# Nanobody variants against a Ktedonobacterales holo-[acyl-carrier-protein] synthase

Target sequence: MNPSPYRVGIDIVLVKQIQESIERFGKRFLNRVFTMEEQTYCRSHSSALTVAQSFASRFAAKEATIKVLRPEKFWGDWREIEVRRKQDGSCDIILHKEAKALAESRSIAALSLSMSHEAEYATAIVIADFE

Starting nanobody (VHH): DVQLVESGGGLVQPGGSLRLSCAASGFTFRLIILSWFRQAPGKEREFIGAIKYSDGRTYYAVSEKGRFTISRDNSKNTLYLQMNSLRPEDTAVYYCAAVFVGSRGDDPDEIGYWGQGTLVTVSS

Predicted starting complex, target first:
């Protein structure tokens, strides 16, 4: 009767894996995983390393969100889990289509996101609270 | 570059079993979905199932649920399709396919990479 009022997902990503995929596959990789809004923001950084770190952070955020949503089958369209930067510089998770419906079916009231990167790694934590 | 090579096809009797292999290379495997498709003579390519390689989670076409199992061997970068209770209708060329995690891997028009295929014949 007293379930946890929160659910937590965390993920850590090796930035080099993202960087190599961008170099090898370009838009074929990026367009499958990231929305155009995400790509526009990530590419706005001044160096290739910072660009790759920004993409890696968002990859980690999507993975962490999937762990919170706990789909019965694995999740296919990662663009339905979008990291959106707000005017104050913070980032939120925006869910679309089937991802949004799944969160609603799980009675998730809100998602909170924190992301960070250092050296070779990017990480994200996502916390769901329930109604 | 990217390479997908299927093996293990052959002739098998109805009711029998067969395991297909797909050797995959040239990917950063955390980022990909691997799929099995088949194409019977005169028909379109049909999705069988997919696996998110990094964590081993699977997803199957409704029509194939229960008879076929997809698995992986991370040490060999190899994808498997275990096929049980085979029927003459399962006769087809079987293909390994790859796409990035932003797709479910079940739409042949979204597949980025295909193997050459391996023939499975189910016949007495």
């Amino acid at each position: 009767m007293n379930p946890s009022p929160y659910r937590v997902g965390i993920d850590i990503v090796l930035v080099k894996q993202i960087q190599e995929s961008i170099e090898r596959f370009g838009k074929r990789f990026l367009n499958r995983v990231f929305t155009m809004e995400e790509q526009t923001y990530c590419r706005s950084h001044s160096s290739a390393l910072t660009v790759a770190q920004s993409f890696a952070s968002r990859f980690a955020a999507k993975e962490a969100t999937i762990k919170v949503l706990r789909p019965e089958k694995f999740w296919g369209d990662w663009r339905e889990i979008e990291v959106r930067r707000k005017q104050d510089g913070s980032c939120d998770i925006i869910l679309h289509k089937e991802a949004k419906a799944l969160a609603e079916s799980r009675s998730i009231a809100a998602l909170s996101l924190s992301m960070s990167h250092e050296a070779e790694y990017a990480t994200a934590i996502v916390i769901a609270d329930f109604e | 570059d990217v390479q997908l090579v299927e093996s293990g096809g052959g002739l098998v009797q109805p009711g029998g079993s067969l395991r297909l292999s797909c050797a995959a290379s040239g990917f950063t495997f955390r980022l990909i979905i691997l799929s099995w498709f088949r194409q019977a003579p005169g028909k379109e390519r049909e999705f069988i199932g997919a696996i998110k390689y990094s964590d081993g989670r699977t997803y199957y076409a409704v029509s194939e649920k229960g008879r076929f199992t997809i698995s992986r061997d991370n040490s060999k970068n190899t994808l498997y399709l275990q096929m049980n209770s085979l029927r003459p209708e399962d006769t087809a060329v079987y293909y390994c396919a790859a796409v990035f995690v932003g797709s479910r891997g079940d739409d042949p028009d979204e597949i980025g990479y295909w193997g050459q295929g391996t023939l499975v014949t189910v016949s007495s």

The site on the synthase includes a helical surface running from Q17 to V33, together with F59, E63 and W78, a strand bearing D11 to V13, and a loop spanning P71 to D77. Numbering is sequential along each chain and follows no antibody scheme. All structures and outcomes here are computed predictions, not laboratory measurements.

Each design is made from, and compared with, the best so far, called the working design. Replacements are always in the binder.

## 1. Y113A

Y113A in CDR3 ranks worse. The tyrosine rests against target F25 and hydrogen-bonds to target R28, whereas alanine, lacking both ring and hydroxyl, makes no lasting contact.

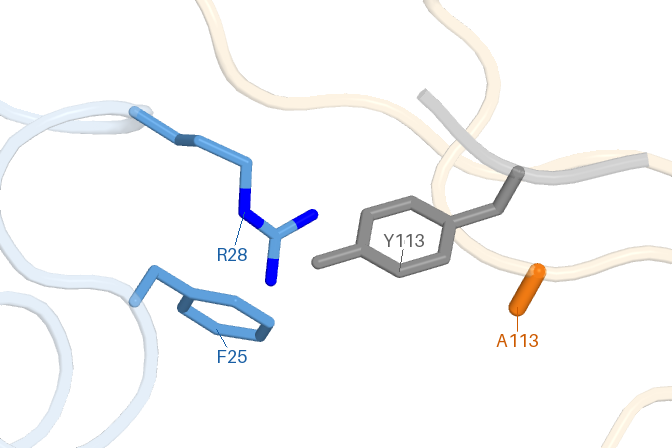
Y113A beside target F25 and R28, with the old side chain gray, the new one orange and target residues blue. These views use one predicted model apiece and draw its polar contacts as dashes; a bond that most other predictions lack is treated as absent in the text.

## 2. F100I and Y113N

Combining F100I and Y113N in CDR3 gives a far poorer predicted binder. Binder F100 normally lies against target F25, R28, F29 and R32, sharing part of that patch with binder Y113. The variant cannot be placed reliably, plausibly because both aromatic rings are gone.

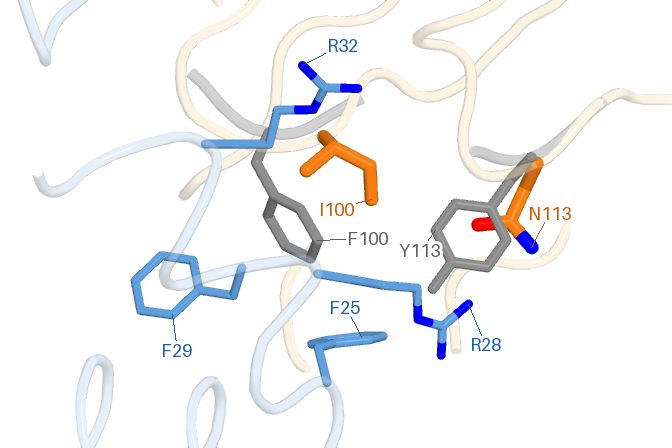
F100I and Y113N overlaid on the working design's pose, near target F25, R28, F29 and R32.

## 3. Y113Q

Y113Q is predicted to be deleterious. Glutamine can form hydrogen bonds, yet keeps neither the tyrosine's bond to target R28 nor its contact with target F25. Binder E110 also loses its salt bridge to target R32. Together with the alanine result, this suggests that the ring's reach and flat surface matter.

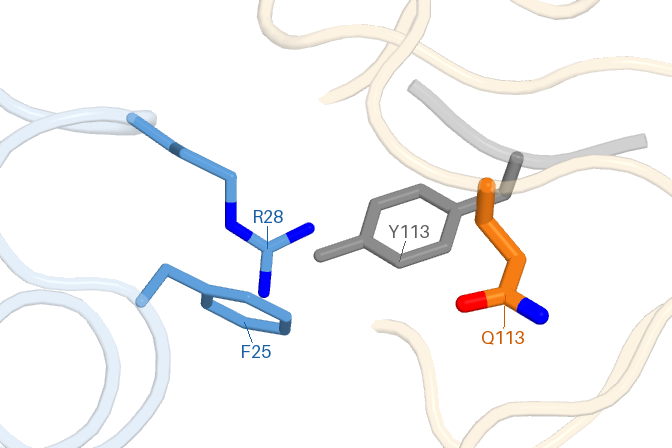
Y113Q with target F25 and R28.

## 4. L31Y and K52V

With L31Y in CDR1 and K52V in CDR2, the design ranks far worse. The original leucine touches target F29 and F59, while the lysine pairs with target E63 and lies along F74 and W78. Valine cannot supply that charge, but no dependable complex emerges and the two effects cannot be separated.

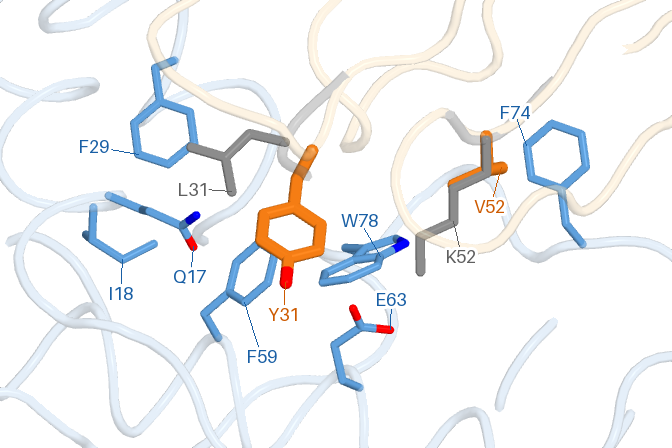
L31Y and K52V overlaid on the working design's pose, near target F29, F59, E63, F74 and W78.

## 5. L31F and E110A

With L31F in CDR1 and E110A in CDR3, the design ranks better. Phenylalanine keeps the leucine's contacts with target F29 and F59 and also reaches Q17, I18 and S21. Alanine gives up the salt bridge to target R32, hydrogen-bonding to it through the backbone instead. Fuller packing at position 31 is a plausible cause, although neither replacement is tested alone. Both enter the working design.

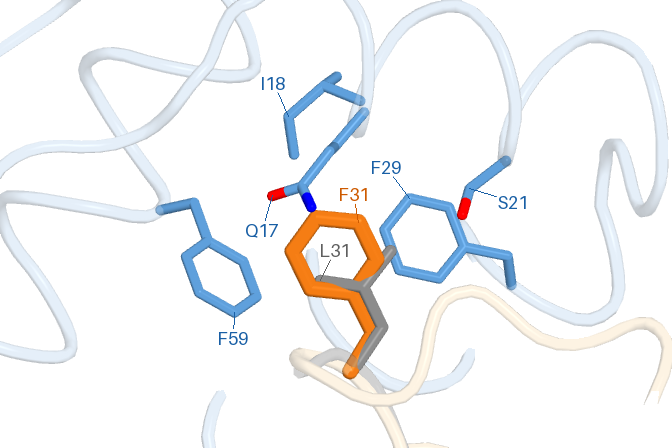
L31F among target Q17, I18, S21, F29 and F59.

## 6. F31Y and R104E

F31Y paired with the CDR3 replacement R104E is predicted to be strongly deleterious. The tyrosine hydrogen-bonds to target D11 and touches F59 and E63, leaving the phenylalanine's other partners, and binder R30 loses its salt bridge to target E63. The new glutamate stays beside target G76 and pairs with K73. The added hydroxyl may draw the ring toward the acidic patch and disturb binder R30.

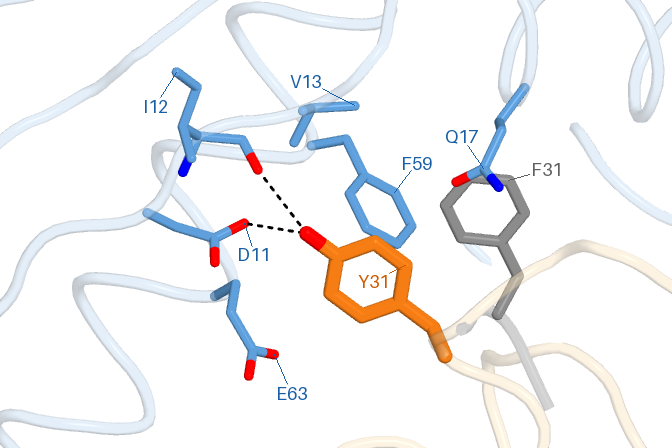
F31Y near target D11, F59 and E63, with the previous binder overlaid on the new pose.

## 7. Y59L and F100G

Y59L in CDR2 and F100G in CDR3 yield a much poorer predicted binder. Its placement is uncertain, so new contacts cannot be assigned. Leucine replaces a ring that meets target F74, while glycine removes the side chain covering target F25, R28, F29 and R32 and may also loosen CDR3.

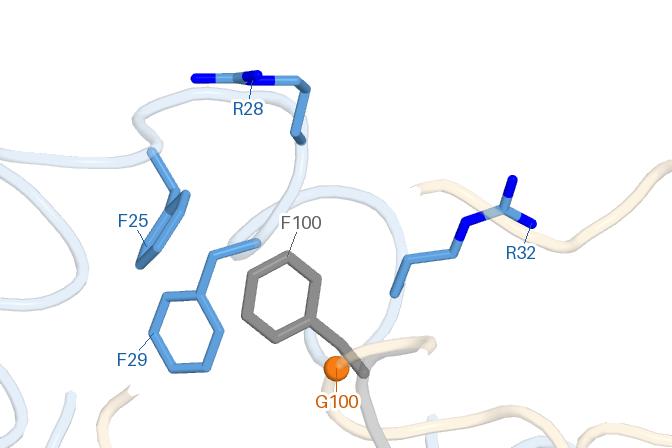
F100G overlaid on the working design's pose, facing target F25, R28, F29 and R32.

## 8. T28I

T28I in CDR1 is predicted to be beneficial. Threonine touches target Q17 and hydrogen-bonds to S21, whereas isoleucine spreads across Q17, E20, S21 and F25. Broader nonpolar contact along the helix appears to outweigh the lost hydrogen bond, since even polar residues offer carbon atoms for packing. T28I joins the working design.

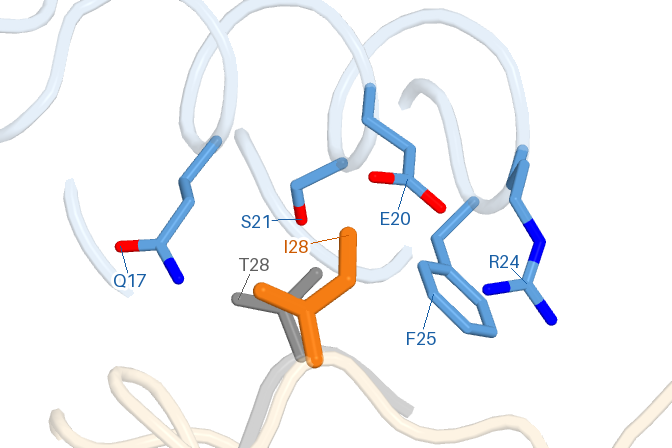
T28I alongside target Q17, E20, S21, R24 and F25.

## 9. F31M

The F31M design ranks far worse. Of the phenylalanine's partners, methionine retains only target F59. Binder I28 also loses target Q17 and F25, and binder framework residue V2 separates from the same F25. Hydrophobicity alone seems insufficient here, and a rigid ring may help seat the neighbouring binder residues.

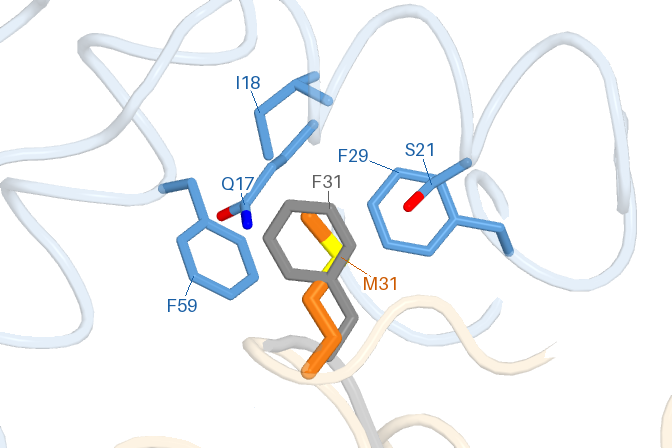
F31M with target Q17, I18, S21, F29 and F59.

## 10. G26W and R57L

Introducing G26W in CDR1 and R57L in CDR2 makes a poorer predicted binder. Tryptophan leans on target R24 in place of the glycine's backbone hydrogen bond, and binder I28 loses target F25. Position 57 only grazes the target loop, before or after. The contacts change mostly around CDR1, but either replacement could be responsible.

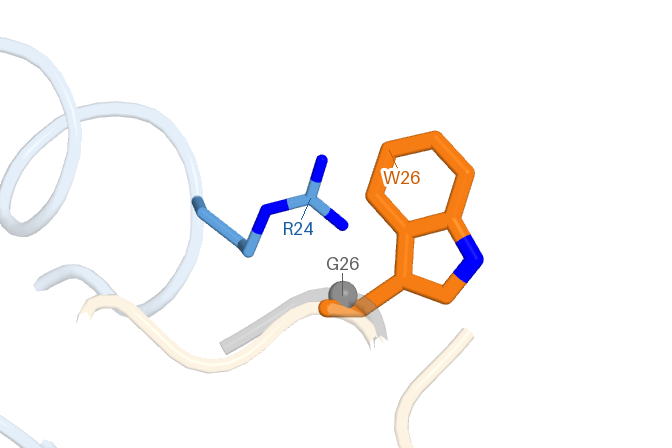
G26W next to target R24.

## 11. F100W and S103L

F100W and S103L, both in CDR3, together rank worse. Tryptophan keeps target F25, F29 and R32 and hydrogen-bonds to the backbone of R28. Leucine settles against target R32, which the serine only brushes, while binder A110 loses its backbone bond to that arginine. The added bulk may disturb the fit there, though the contacts offer no clear explanation.

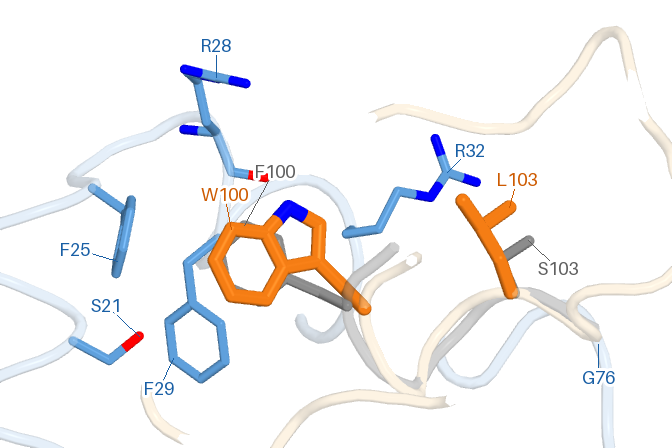
F100W and S103L near target F25, R28, F29, R32 and G76.

## 12. F31K

F31K is predicted to be highly deleterious. No reliable binding arrangement is found. Lysine would bring a flexible, charged side chain where the ring meets target I18, F29 and F59, and burying that charge is probably costly.

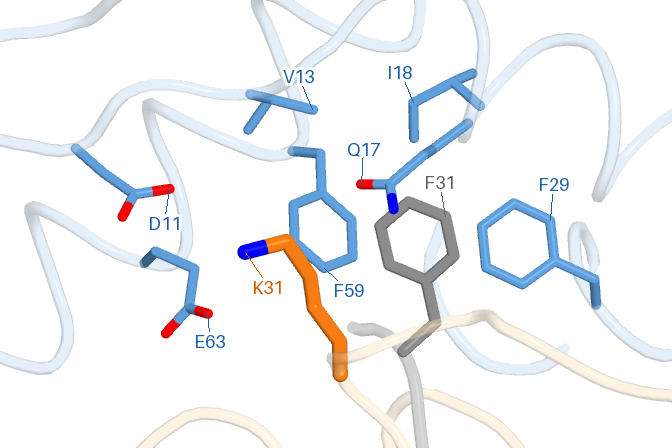
F31K overlaid on the working design's pose, near target D11, I18, F29, F59 and E63.

## 13. Y59T and V101P

The design carrying Y59T in CDR2 and V101P in CDR3 ranks far worse. Threonine still touches target F74 but loses the tyrosine's hydrogen bond and packing with K73. Proline retains the valine's partners, target F59 and W78. Contacts also shift in CDR1, where binder I28 loses target Q17 and E20. Either the shorter side chain or proline's constrained backbone might alter how the nanobody sits.

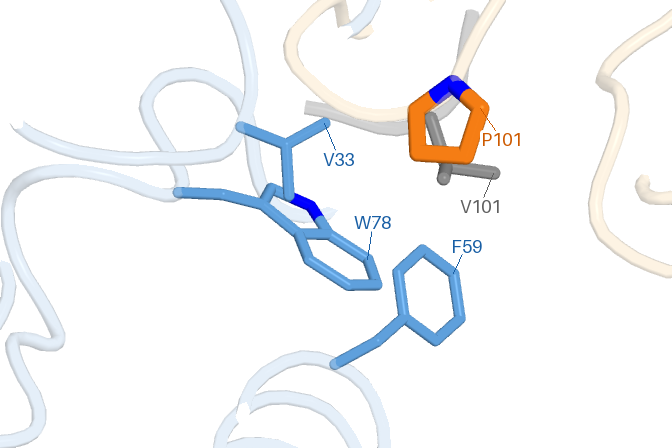
V101P beside target V33, F59 and W78.

## 14. R104E

R104E alone is predicted to be roughly neutral, and the working design keeps its arginine. That residue sits near the like charge of target K73, but touches F74 and hydrogen-bonds to its backbone. Glutamate trades these for a salt bridge with target K73 and contact with W75 and G76, apparently an even exchange. This points to F31Y as the likelier liability in design 6, although that design lacks T28I.

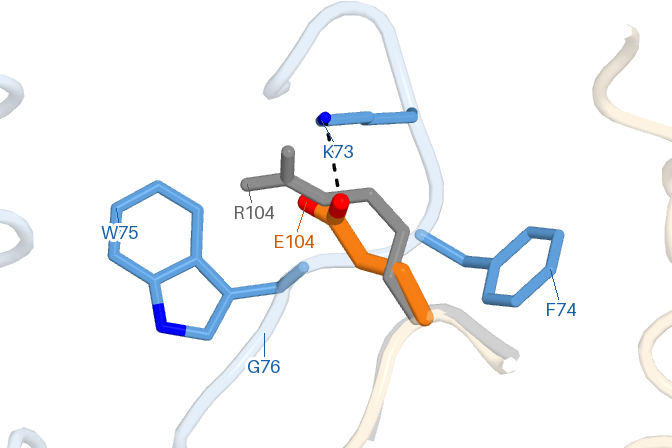
R104E with target K73, F74, W75 and G76.

## 15. V99W and G102Y

The CDR3 pair V99W and G102Y produces a far poorer predicted binder. Both original residues only skim the target. Tryptophan finds no stable partner, while tyrosine meets target R32. Meanwhile, binder V2 and I28 lose target F25, and binder F31 loses target F29. Extra bulk in CDR3 may push these residues away from the helical surface.

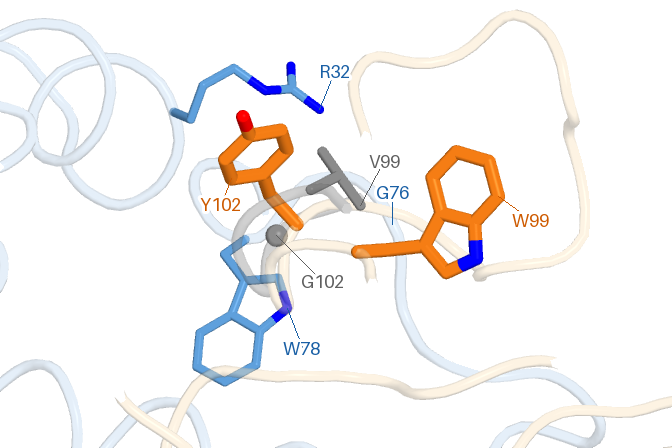
G102Y and V99W near target R32, G76 and W78.

## 16. I28F and F100V

Together, I28F and F100V rank far worse. The variant has no trustworthy modelled position. Both original residues contact target F25, so a larger side chain at 28 could crowd that patch while a smaller one at 100 leaves it underfilled. Their separate contributions are unresolved.

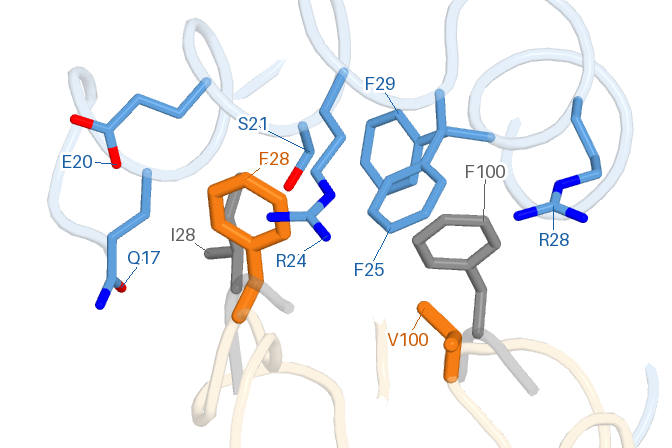
I28F and F100V overlaid on the working design's pose, near target Q17, S21, F25, R28 and F29.

## 17. R30K and S103G

R30K in CDR1 with S103G in CDR3 is predicted to be strongly deleterious. Arginine forms salt bridges with target D11 and E63 and hydrogen-bonds to the I12 backbone, whereas lysine keeps only D11. Glycine makes a backbone hydrogen bond with target G76, but binder I28 loses target F25 and binder F100 loses target R32. Arginine's branched head may provide a geometry that charge alone cannot, though glycine's flexibility could also contribute.

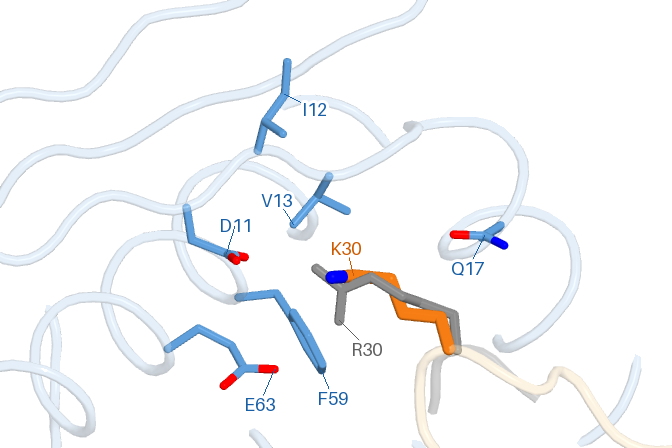
R30K facing target D11, I12 and E63.

## 18. R30L and V101W

R30L combined with V101W gives a much poorer predicted binder. Leucine touches target Q17 and forfeits the arginine's salt bridges. Tryptophan leaves the valine's place by target F59 and W78 for F25, R28, F29, R32 and V33, while binder F100 loses target F29 and R32. Lost charge pairing and competition between the two rings may both be involved.

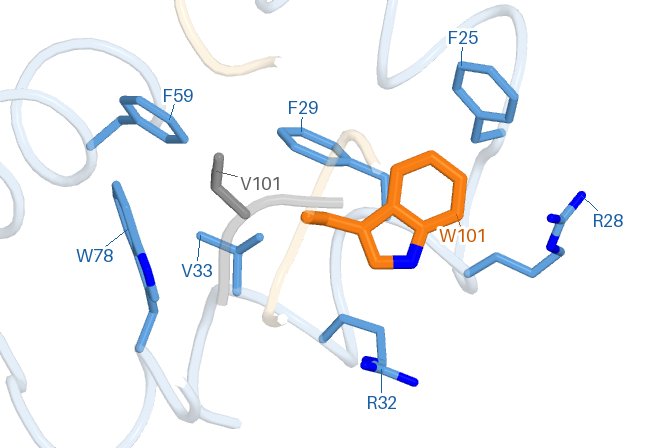
V101W among target F25, R28, F29, R32, V33, F59 and W78.

## The best-ranked design and what the target favors

Design 8, carrying T28I, L31F and E110A, is the best overall. It ranks far better than the start, and its interface is predicted with confidence.

Final sequence: DVQLVESGGGLVQPGGSLRLSCAASGFIFRFIILSWFRQAPGKEREFIGAIKYSDGRTYYAVSEKGRFTISRDNSKNTLYLQMNSLRPEDTAVYYCAAVFVGSRGDDPDAIGYWGQGTLVTVSS

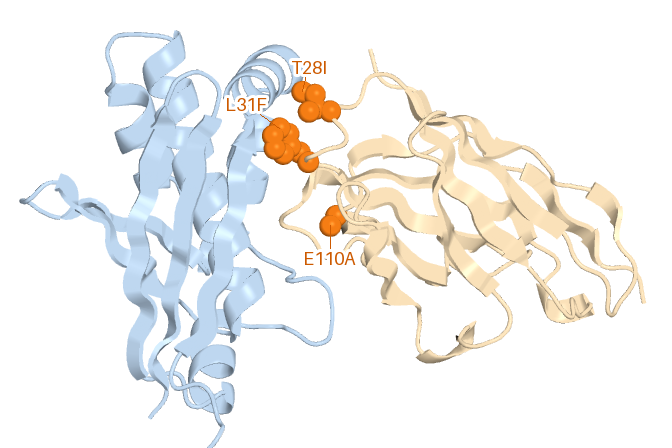
The final complex, with the target pale blue, the binder pale orange and side chains that differ from the start as orange spheres.

The predictions favor closely fitted nonpolar and aromatic side chains against the target's helices. On the binder, these are isoleucine at 28, phenylalanine at 31 and tyrosine at 113, each supported by single replacements. Phenylalanine at 100, covering target F25, R28, F29 and R32, and a compact valine at 101, against target F59 and W78, also appear preferred, though the evidence comes from paired replacements.

At the acidic patch, the favored designs use binder R30 to span target D11 and E63, with binder K52 also pairing with E63. Binder I33, K52 and Y59 gather around target F74. Binder position 104 accepts arginine or glutamate about equally, and the salt bridge from position 110 is dispensable, at least alongside L31F.

The predictions disfavor methionine, lysine and probably tyrosine at binder position 31, as well as loss of the ring at 113. They also disfavor the combinations that remove R30 or add bulk at 26 or 99 to 103. A new contact tends to be a poor trade when it displaces the existing packing on target F25 and F29.